# Side-chain replacements in a minibinder against a DUF5329 protein

A helical tyrosine, flanked by lysine and arginine side chains, marks the binding site on our target, a DUF5329 domain-containing protein from Burkholderiales. Beside its helix runs a serine-rich loop.

Target sequence: MFQRIPIGLVMLAVSMTMTAKAGEAQPVVQAEIASLLSRLETSDCRFNRNGTWHSGMEAKAHLLTKLHYLENRTTLTSTEQFIELAASKSSVSGKPYLVKCGDTSAQPSALWLTTQLQALRAARASSPNTASRPAAPGQP

Starting minibinder, 87 residues: SSEAAEIIDELEKQLEKVDDLEYRIELLFMMFRHLIKLMKDPNASEEDKEELKRLMRINIAKIREAAKDQPEMLKAVDEAQDVINSN

None of these binders has been made or tested, and all structures and outcomes are computed predictions.

At the start, binder helix 2 lies against the target's helix (H62 to R73) and loop (around S91), with support from helices 1 and 4. Each trial modifies the best design so far, called the reference. Replacements are always in the binder.

## Trial 1: Y23→T + E26→F

With Y23→T + E26→F, the binder is predicted to grip the target far worse. In helix 2, Y23 rests against target A61, H62 and T65, while E26 forms a salt bridge with target K66 and hydrogen bonds with S91. Phenylalanine can supply neither polar interaction, a plausible cost, although the variant cannot be placed reliably.

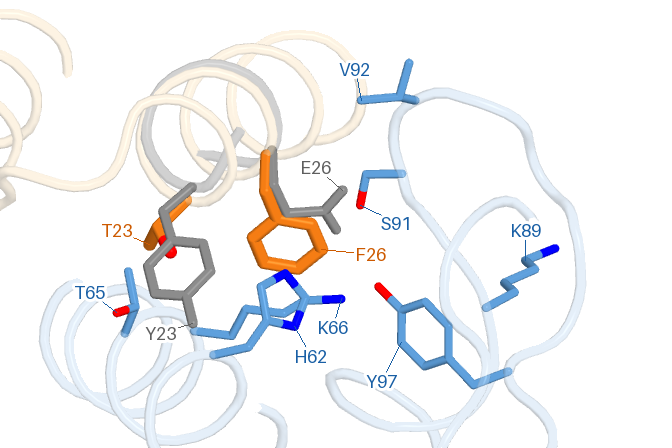
E26→F and Y23→T laid onto the earlier pose, with old side chains gray, new ones orange and target residues, including H62, K66 and S91, blue. Each close-up shows one of several predicted models, with close polar atoms joined by dashes; the text goes by what most predictions agree on, which may be fewer bonds.

## Trial 2: E22→L + M30→E

Following E22→L + M30→E, the modelled complex is far less stable. Leucine cannot keep E22's salt bridge to target R49, and glutamate puts a charge where M30 nestles among target K66, Y69 and L70. Either helix 2 change could be responsible, and no dependable pose emerges.

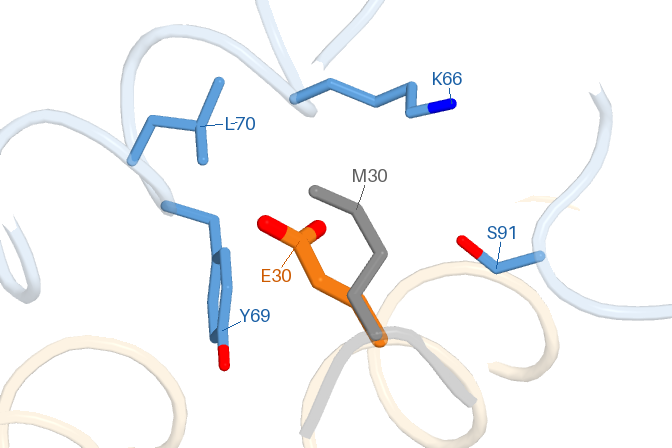
M30→E laid onto the earlier pose, beside target K66, Y69 and L70.

## Trial 3: Y23→E + M30→V

Prediction places Y23→E + M30→V far below the reference. The geometry is uncertain, but glutamate removes the ring lying against target H62, and valine is probably too short to fill methionine's place by target L70.

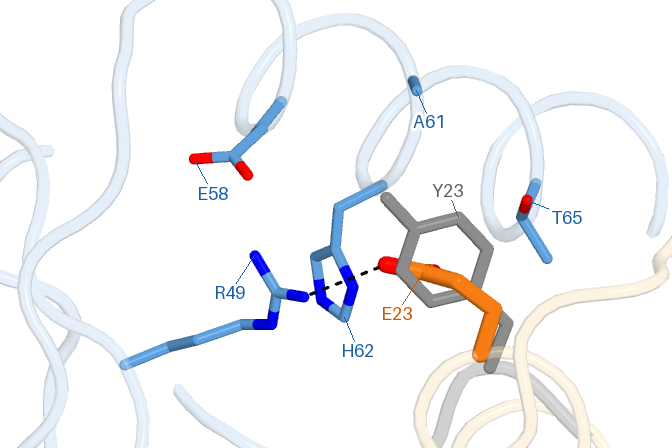
Y23→E near target E58, A61, H62 and T65.

## Trial 4: I7→N + V18→I + K37→E

For I7→N + V18→I + K37→E, predicted binding improves over the reference. In helix 1, N7 keeps the backbone hydrogen bond to target R73 and now also packs against it, perhaps because an amide suits that charged neighbour. Loop residue I18 only grazes target T65, where valine packed, and position 37 in helix 2 makes no lasting contact either way. The binder shifts, bringing its L27 against target K66. All three replacements carry forward, their separate contributions unknown.

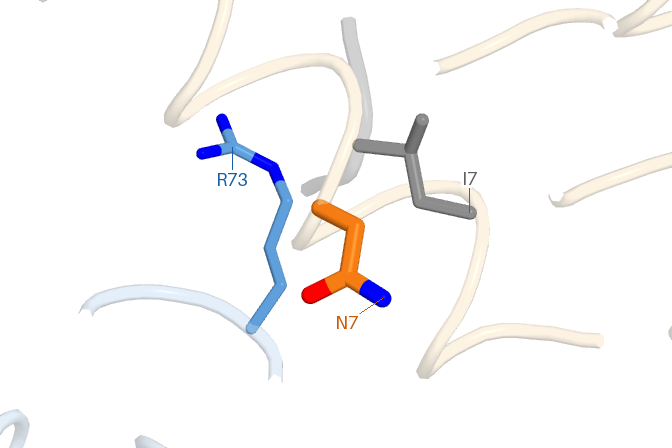
I7→N beside target R73.

## Trial 5: N7→E + Q14→T + L27→W + M30→H

If the binder receives N7→E + Q14→T + L27→W + M30→H, it is expected to bind far less strongly. In the reference, Q14, L27 and M30 all touch target Y69. Reshaping them together may spoil the fit around that ring, though there is no trustworthy pose to inspect.

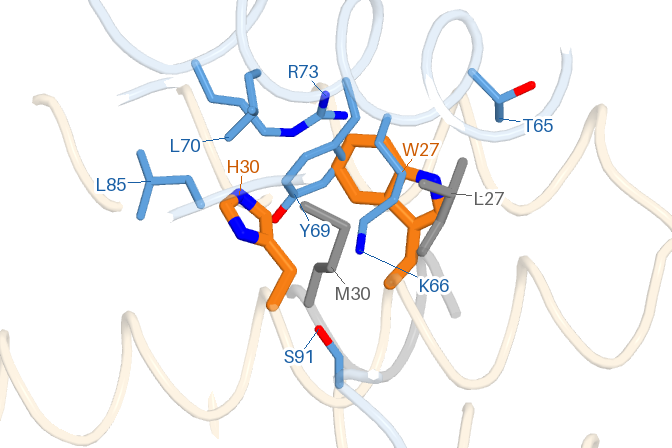
M30→H and L27→W laid onto the earlier pose, around target K66, Y69 and L70.

## Trial 6: Y23→M + E26→Q + M30→L

With Y23→M + E26→Q + M30→L, the predicted grip is far worse. These look like mild changes, yet the binder finds no clear placement. Glutamine lacks the charge that pairs with target K66, methionine lacks the hydroxyl that bonds to target H62's backbone, and branched leucine may fit poorly beside target Y69.

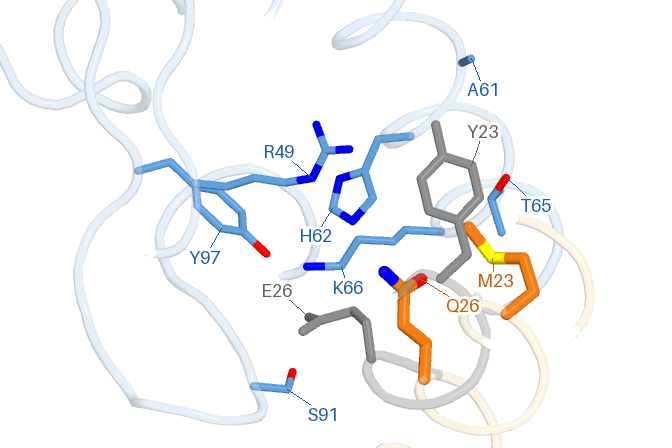
E26→Q and Y23→M laid onto the earlier pose, near target H62, K66 and S91.

## Trial 7: E10→V + L27→F + A76→F

Following E10→V + L27→F + A76→F, the computed complex is much less stable. Beforehand, E10 touches target N72, L27 sits among target T65, K66 and Y69, and A76 in helix 4 meets target V92. The added rings may crowd the interface, but the arrangement is unresolved.

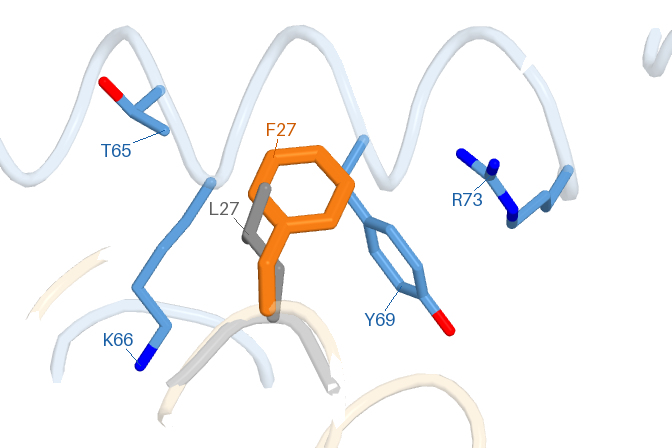
L27→F laid onto the earlier pose, against target T65, K66 and Y69.

## Trial 8: L11→F + E37→A

Prediction puts L11→F + E37→A far below the reference. In helix 1, F11 keeps leucine's contact with target Y69 and also reaches R73, while position 37 still has no steady partner. The binder moves, gaining hydrogen bonds to target E58 and S90 but losing the packing of Q14 on target Y69 and of E22 on target R49. A larger side chain may thus add contacts while disturbing the overall fit.

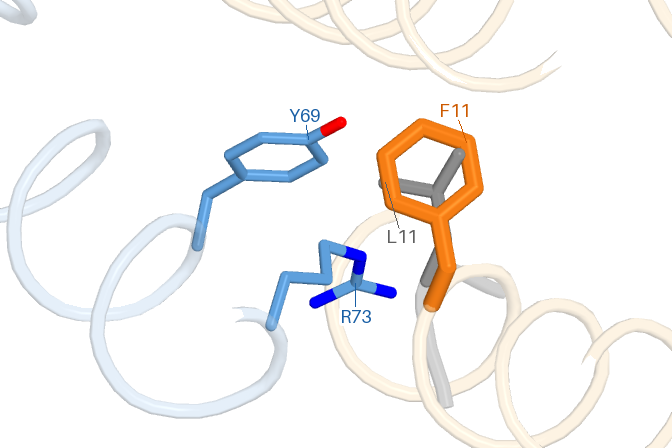
L11→F beside target Y69 and R73, with the old binder laid onto the new pose.

## Trial 9: F29→K + M73→E

For F29→K + M73→E, predicted binding deteriorates sharply. Binder F29 in helix 2 and M73 in helix 4 both cover target V92. Charged groups are probably poor company for that valine, although no reliable pose confirms this.

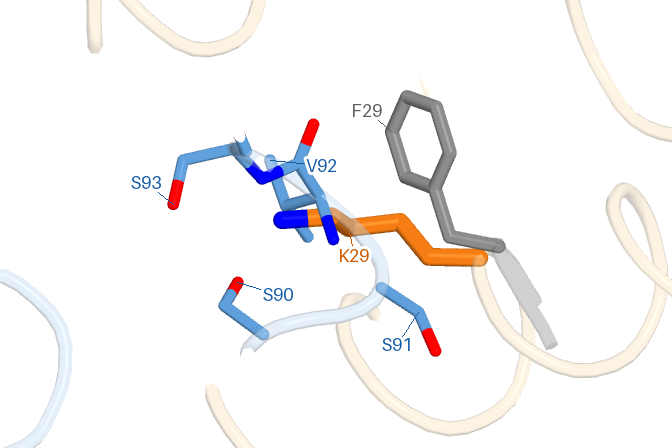
F29→K laid onto the earlier pose, near target S91 and V92.

## Trial 10: E6→I + E22→D

If edited by E6→I + E22→D, the binder is expected to bind much less strongly. E6 in helix 1 has no steady target contact, whereas E22 packs and pairs with target R49. Aspartate keeps the charge but is one carbon shorter, so reach may matter. The variant's placement is uncertain.

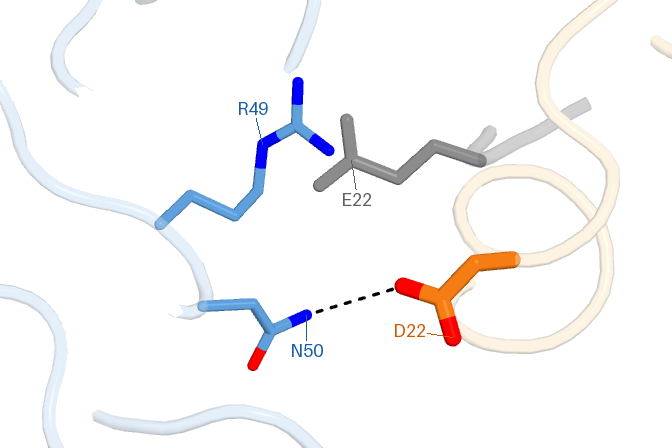
E22→D near target R49 and N50.

## Trial 11: E22→N + F29→W + A76→E

With E22→N + F29→W + A76→E, the modelled grip is far weaker. Asparagine gives up the charge facing target R49, while extra bulk and a new charge arrive beside target V92. Without a credible pose, each remains a possible cause.

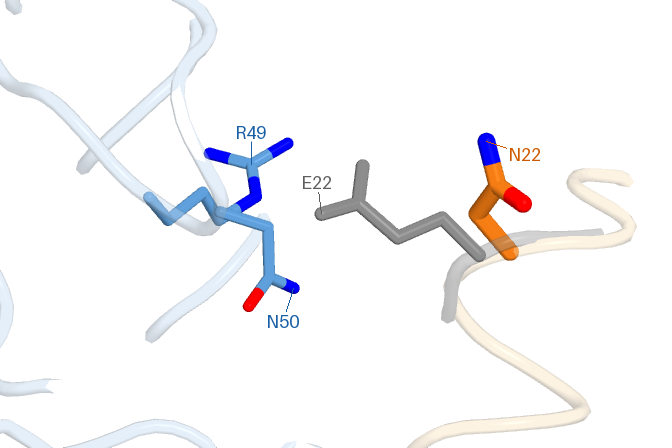
E22→N laid onto the earlier pose, near target R49 and N50.

## Trial 12: N7→I + Y23→A + M30→Q

Following N7→I + Y23→A + M30→Q, the complex is predicted to be far less stable. The pose shifts: I7 loses target R73, A23 retains only target T65, and Q30 trades methionine's packing for a hydrogen bond to target L85's backbone. Binder L11 and Q14 also leave target Y69. New contacts, including binder L15 on that ring, apparently fail to compensate.

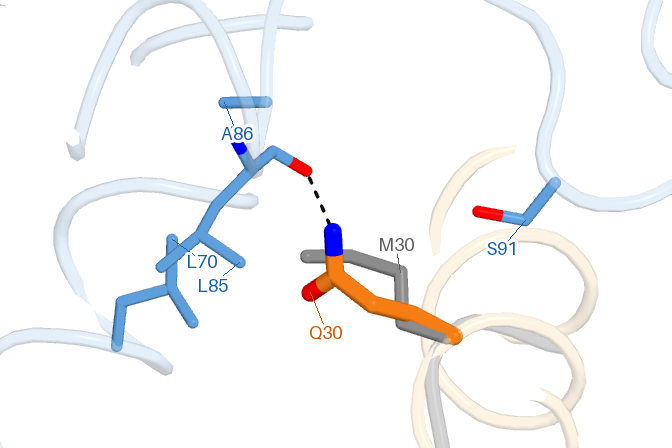
M30→Q near target L70, L85 and S91, with the old binder laid onto the new pose.

## Trial 13: I18→V + Y23→A + F29→K

Computation ranks I18→V + Y23→A + F29→K far below the reference. V18 restores the starting residue, while the other replacements strip aromatic rings from beside target H62 and V92. Lost packing is a likely cause, though the binder cannot be positioned with confidence.

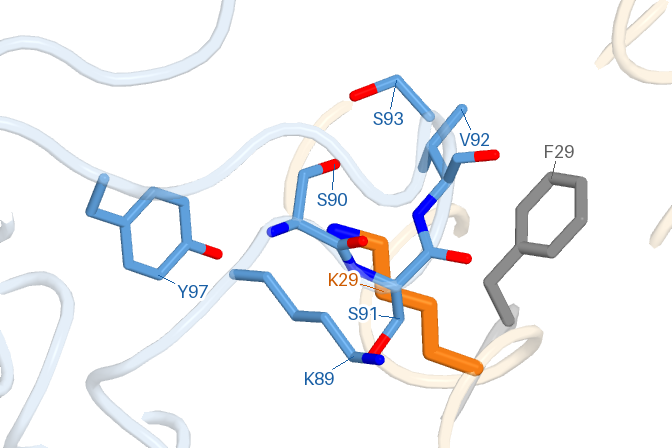
F29→K laid onto the earlier pose, beside target K89 to S93 and Y97.

## Trial 14: Y23→I + M31→E

For Y23→I + M31→E, computed binding improves over the reference. I23 gives up tyrosine's hydrogen bond but still lies against target H62 and T65, so a ring is not essential here. In helix 2, E31 preserves methionine's contacts with target Y69, adds a hydrogen bond to it, and forms a salt bridge with target R73. Binder E26 also gains a hydrogen bond to target S90, and M30's backbone one to target Y69. The new charge pair is an attractive explanation, but it is not isolated. Both replacements carry forward.

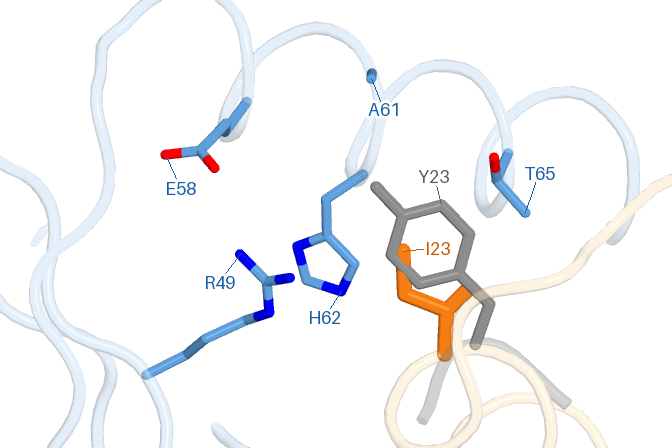
Y23→I near target A61, H62 and T65.

## Trial 15: S2→K + N7→I + M30→Q + N59→L

If given S2→K + N7→I + M30→Q + N59→L, the binder is expected to bind less strongly. Positions 2 and 59 make no steady target contact. As in trial 12, the binder shifts, I7 loses target R73, and Q30 bonds to target L85's backbone. Giving up methionine's nonpolar packing may again be costly.

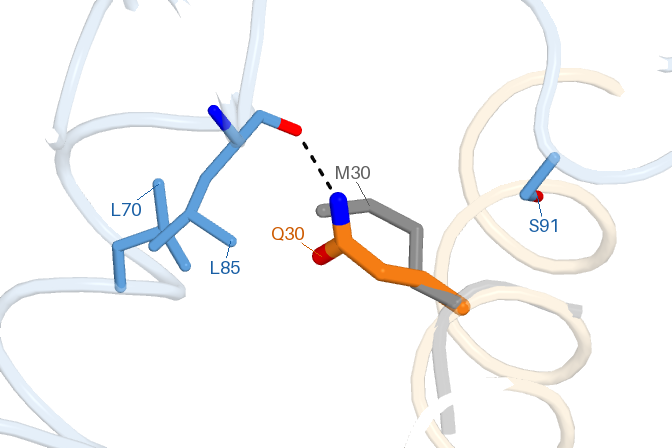
M30→Q among target L70, L85 and S91, with the old binder laid onto the new pose.

## Trial 16: M30→R + R33→L

With M30→R + R33→L, the binder is predicted to grip the target worse. In a shifted pose, R30 touches target Y69 and bonds to L85's backbone, but its positive charge sits near target K66, which probably repels it. One helical turn along, L33 loses arginine's hydrogen bond to target S91's backbone and only brushes that residue.

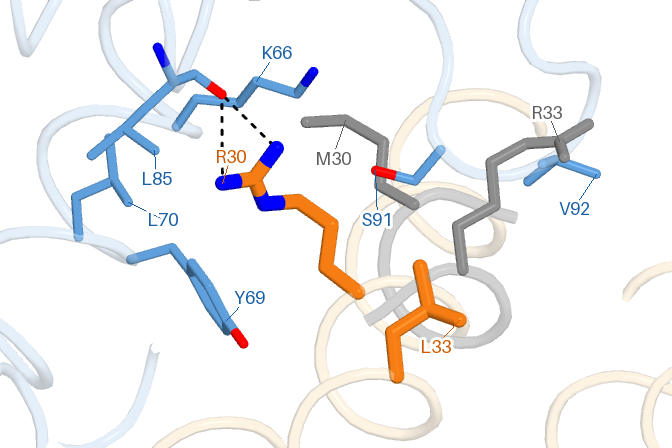
M30→R and R33→L near target K66, Y69, L85 and S91.

## Trial 17: I8→A + A66→L + A76→H + I84→L

Following I8→A + A66→L + A76→H + I84→L, the modelled complex is more stable. Where A76 scarcely reached target V92, H76 rests against both V92 and S93. Binder position 8 still only skims target R73, binder positions 66 and 84 have no steady target contact, and E26 loses its hydrogen bond to target S90. Histidine's polar ring may suit this partly polar loop, but internal packing could also contribute. All four replacements carry forward.

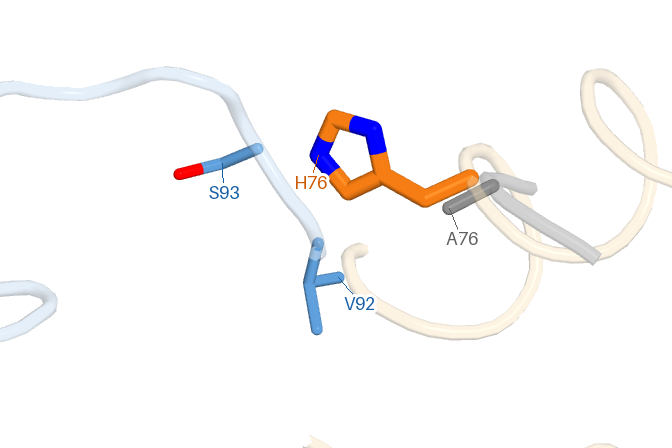
A76→H beside target V92 and S93.

## Trial 18: E10→Q + I23→H

Prediction places E10→Q + I23→H below the reference. In helix 1, Q10 turns a glancing contact with target N72 into packing and a hydrogen bond. H23 keeps target H62 but loses T65, a loss that may outweigh the gain. The reference stands.

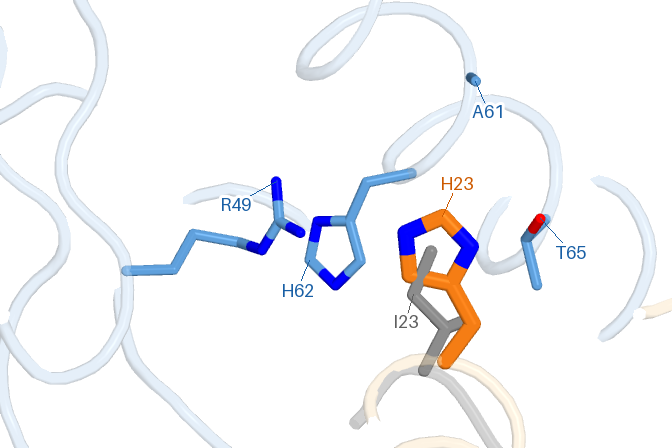
I23→H near target H62 and T65.

## The final design

The best design comes from trial 17 and combines the replacements of trials 4, 14 and 17. It is predicted to bind far better than the start, with a confidently modelled interface.

Final sequence: SSEAAENADELEKQLEKIDDLEIRIELLFMEFRHLIELMKDPNASEEDKEELKRLMRINIAKIRELAKDQPEMLKHVDEAQDVLNSN

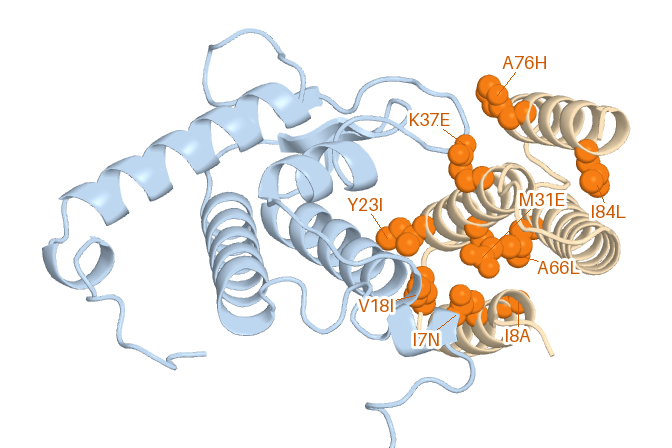
The final complex, with the target pale blue, the binder pale orange and side chains that differ from the start as orange spheres.

## What this target wants from a binder

Because every trial combines replacements, preferences at single positions are inferences. Around target Y69, the predictions favor moderately sized nonpolar side chains: binder L11, L27 and M30. Every variant that replaces M30, or puts an aromatic ring at 11 or 27, fares worse.

Around that core, they favor glutamates facing the target's positive charges: binder E22 with target R49, E26 with K66, and E31 with R73. Binder N7 also meets target R73, while binder E26 and R33 hydrogen-bond to target S91. Binder position 23 seems best served by a side chain that covers both target H62 and T65, as isoleucine does, and binder F29, M73 and H76 supply the cover for target V92.

The predictions argue against shortening or neutralizing binder E22, neutralizing E26, placing charges against target V92 or a positive charge beside target K66, and trading central nonpolar packing for an extra hydrogen bond.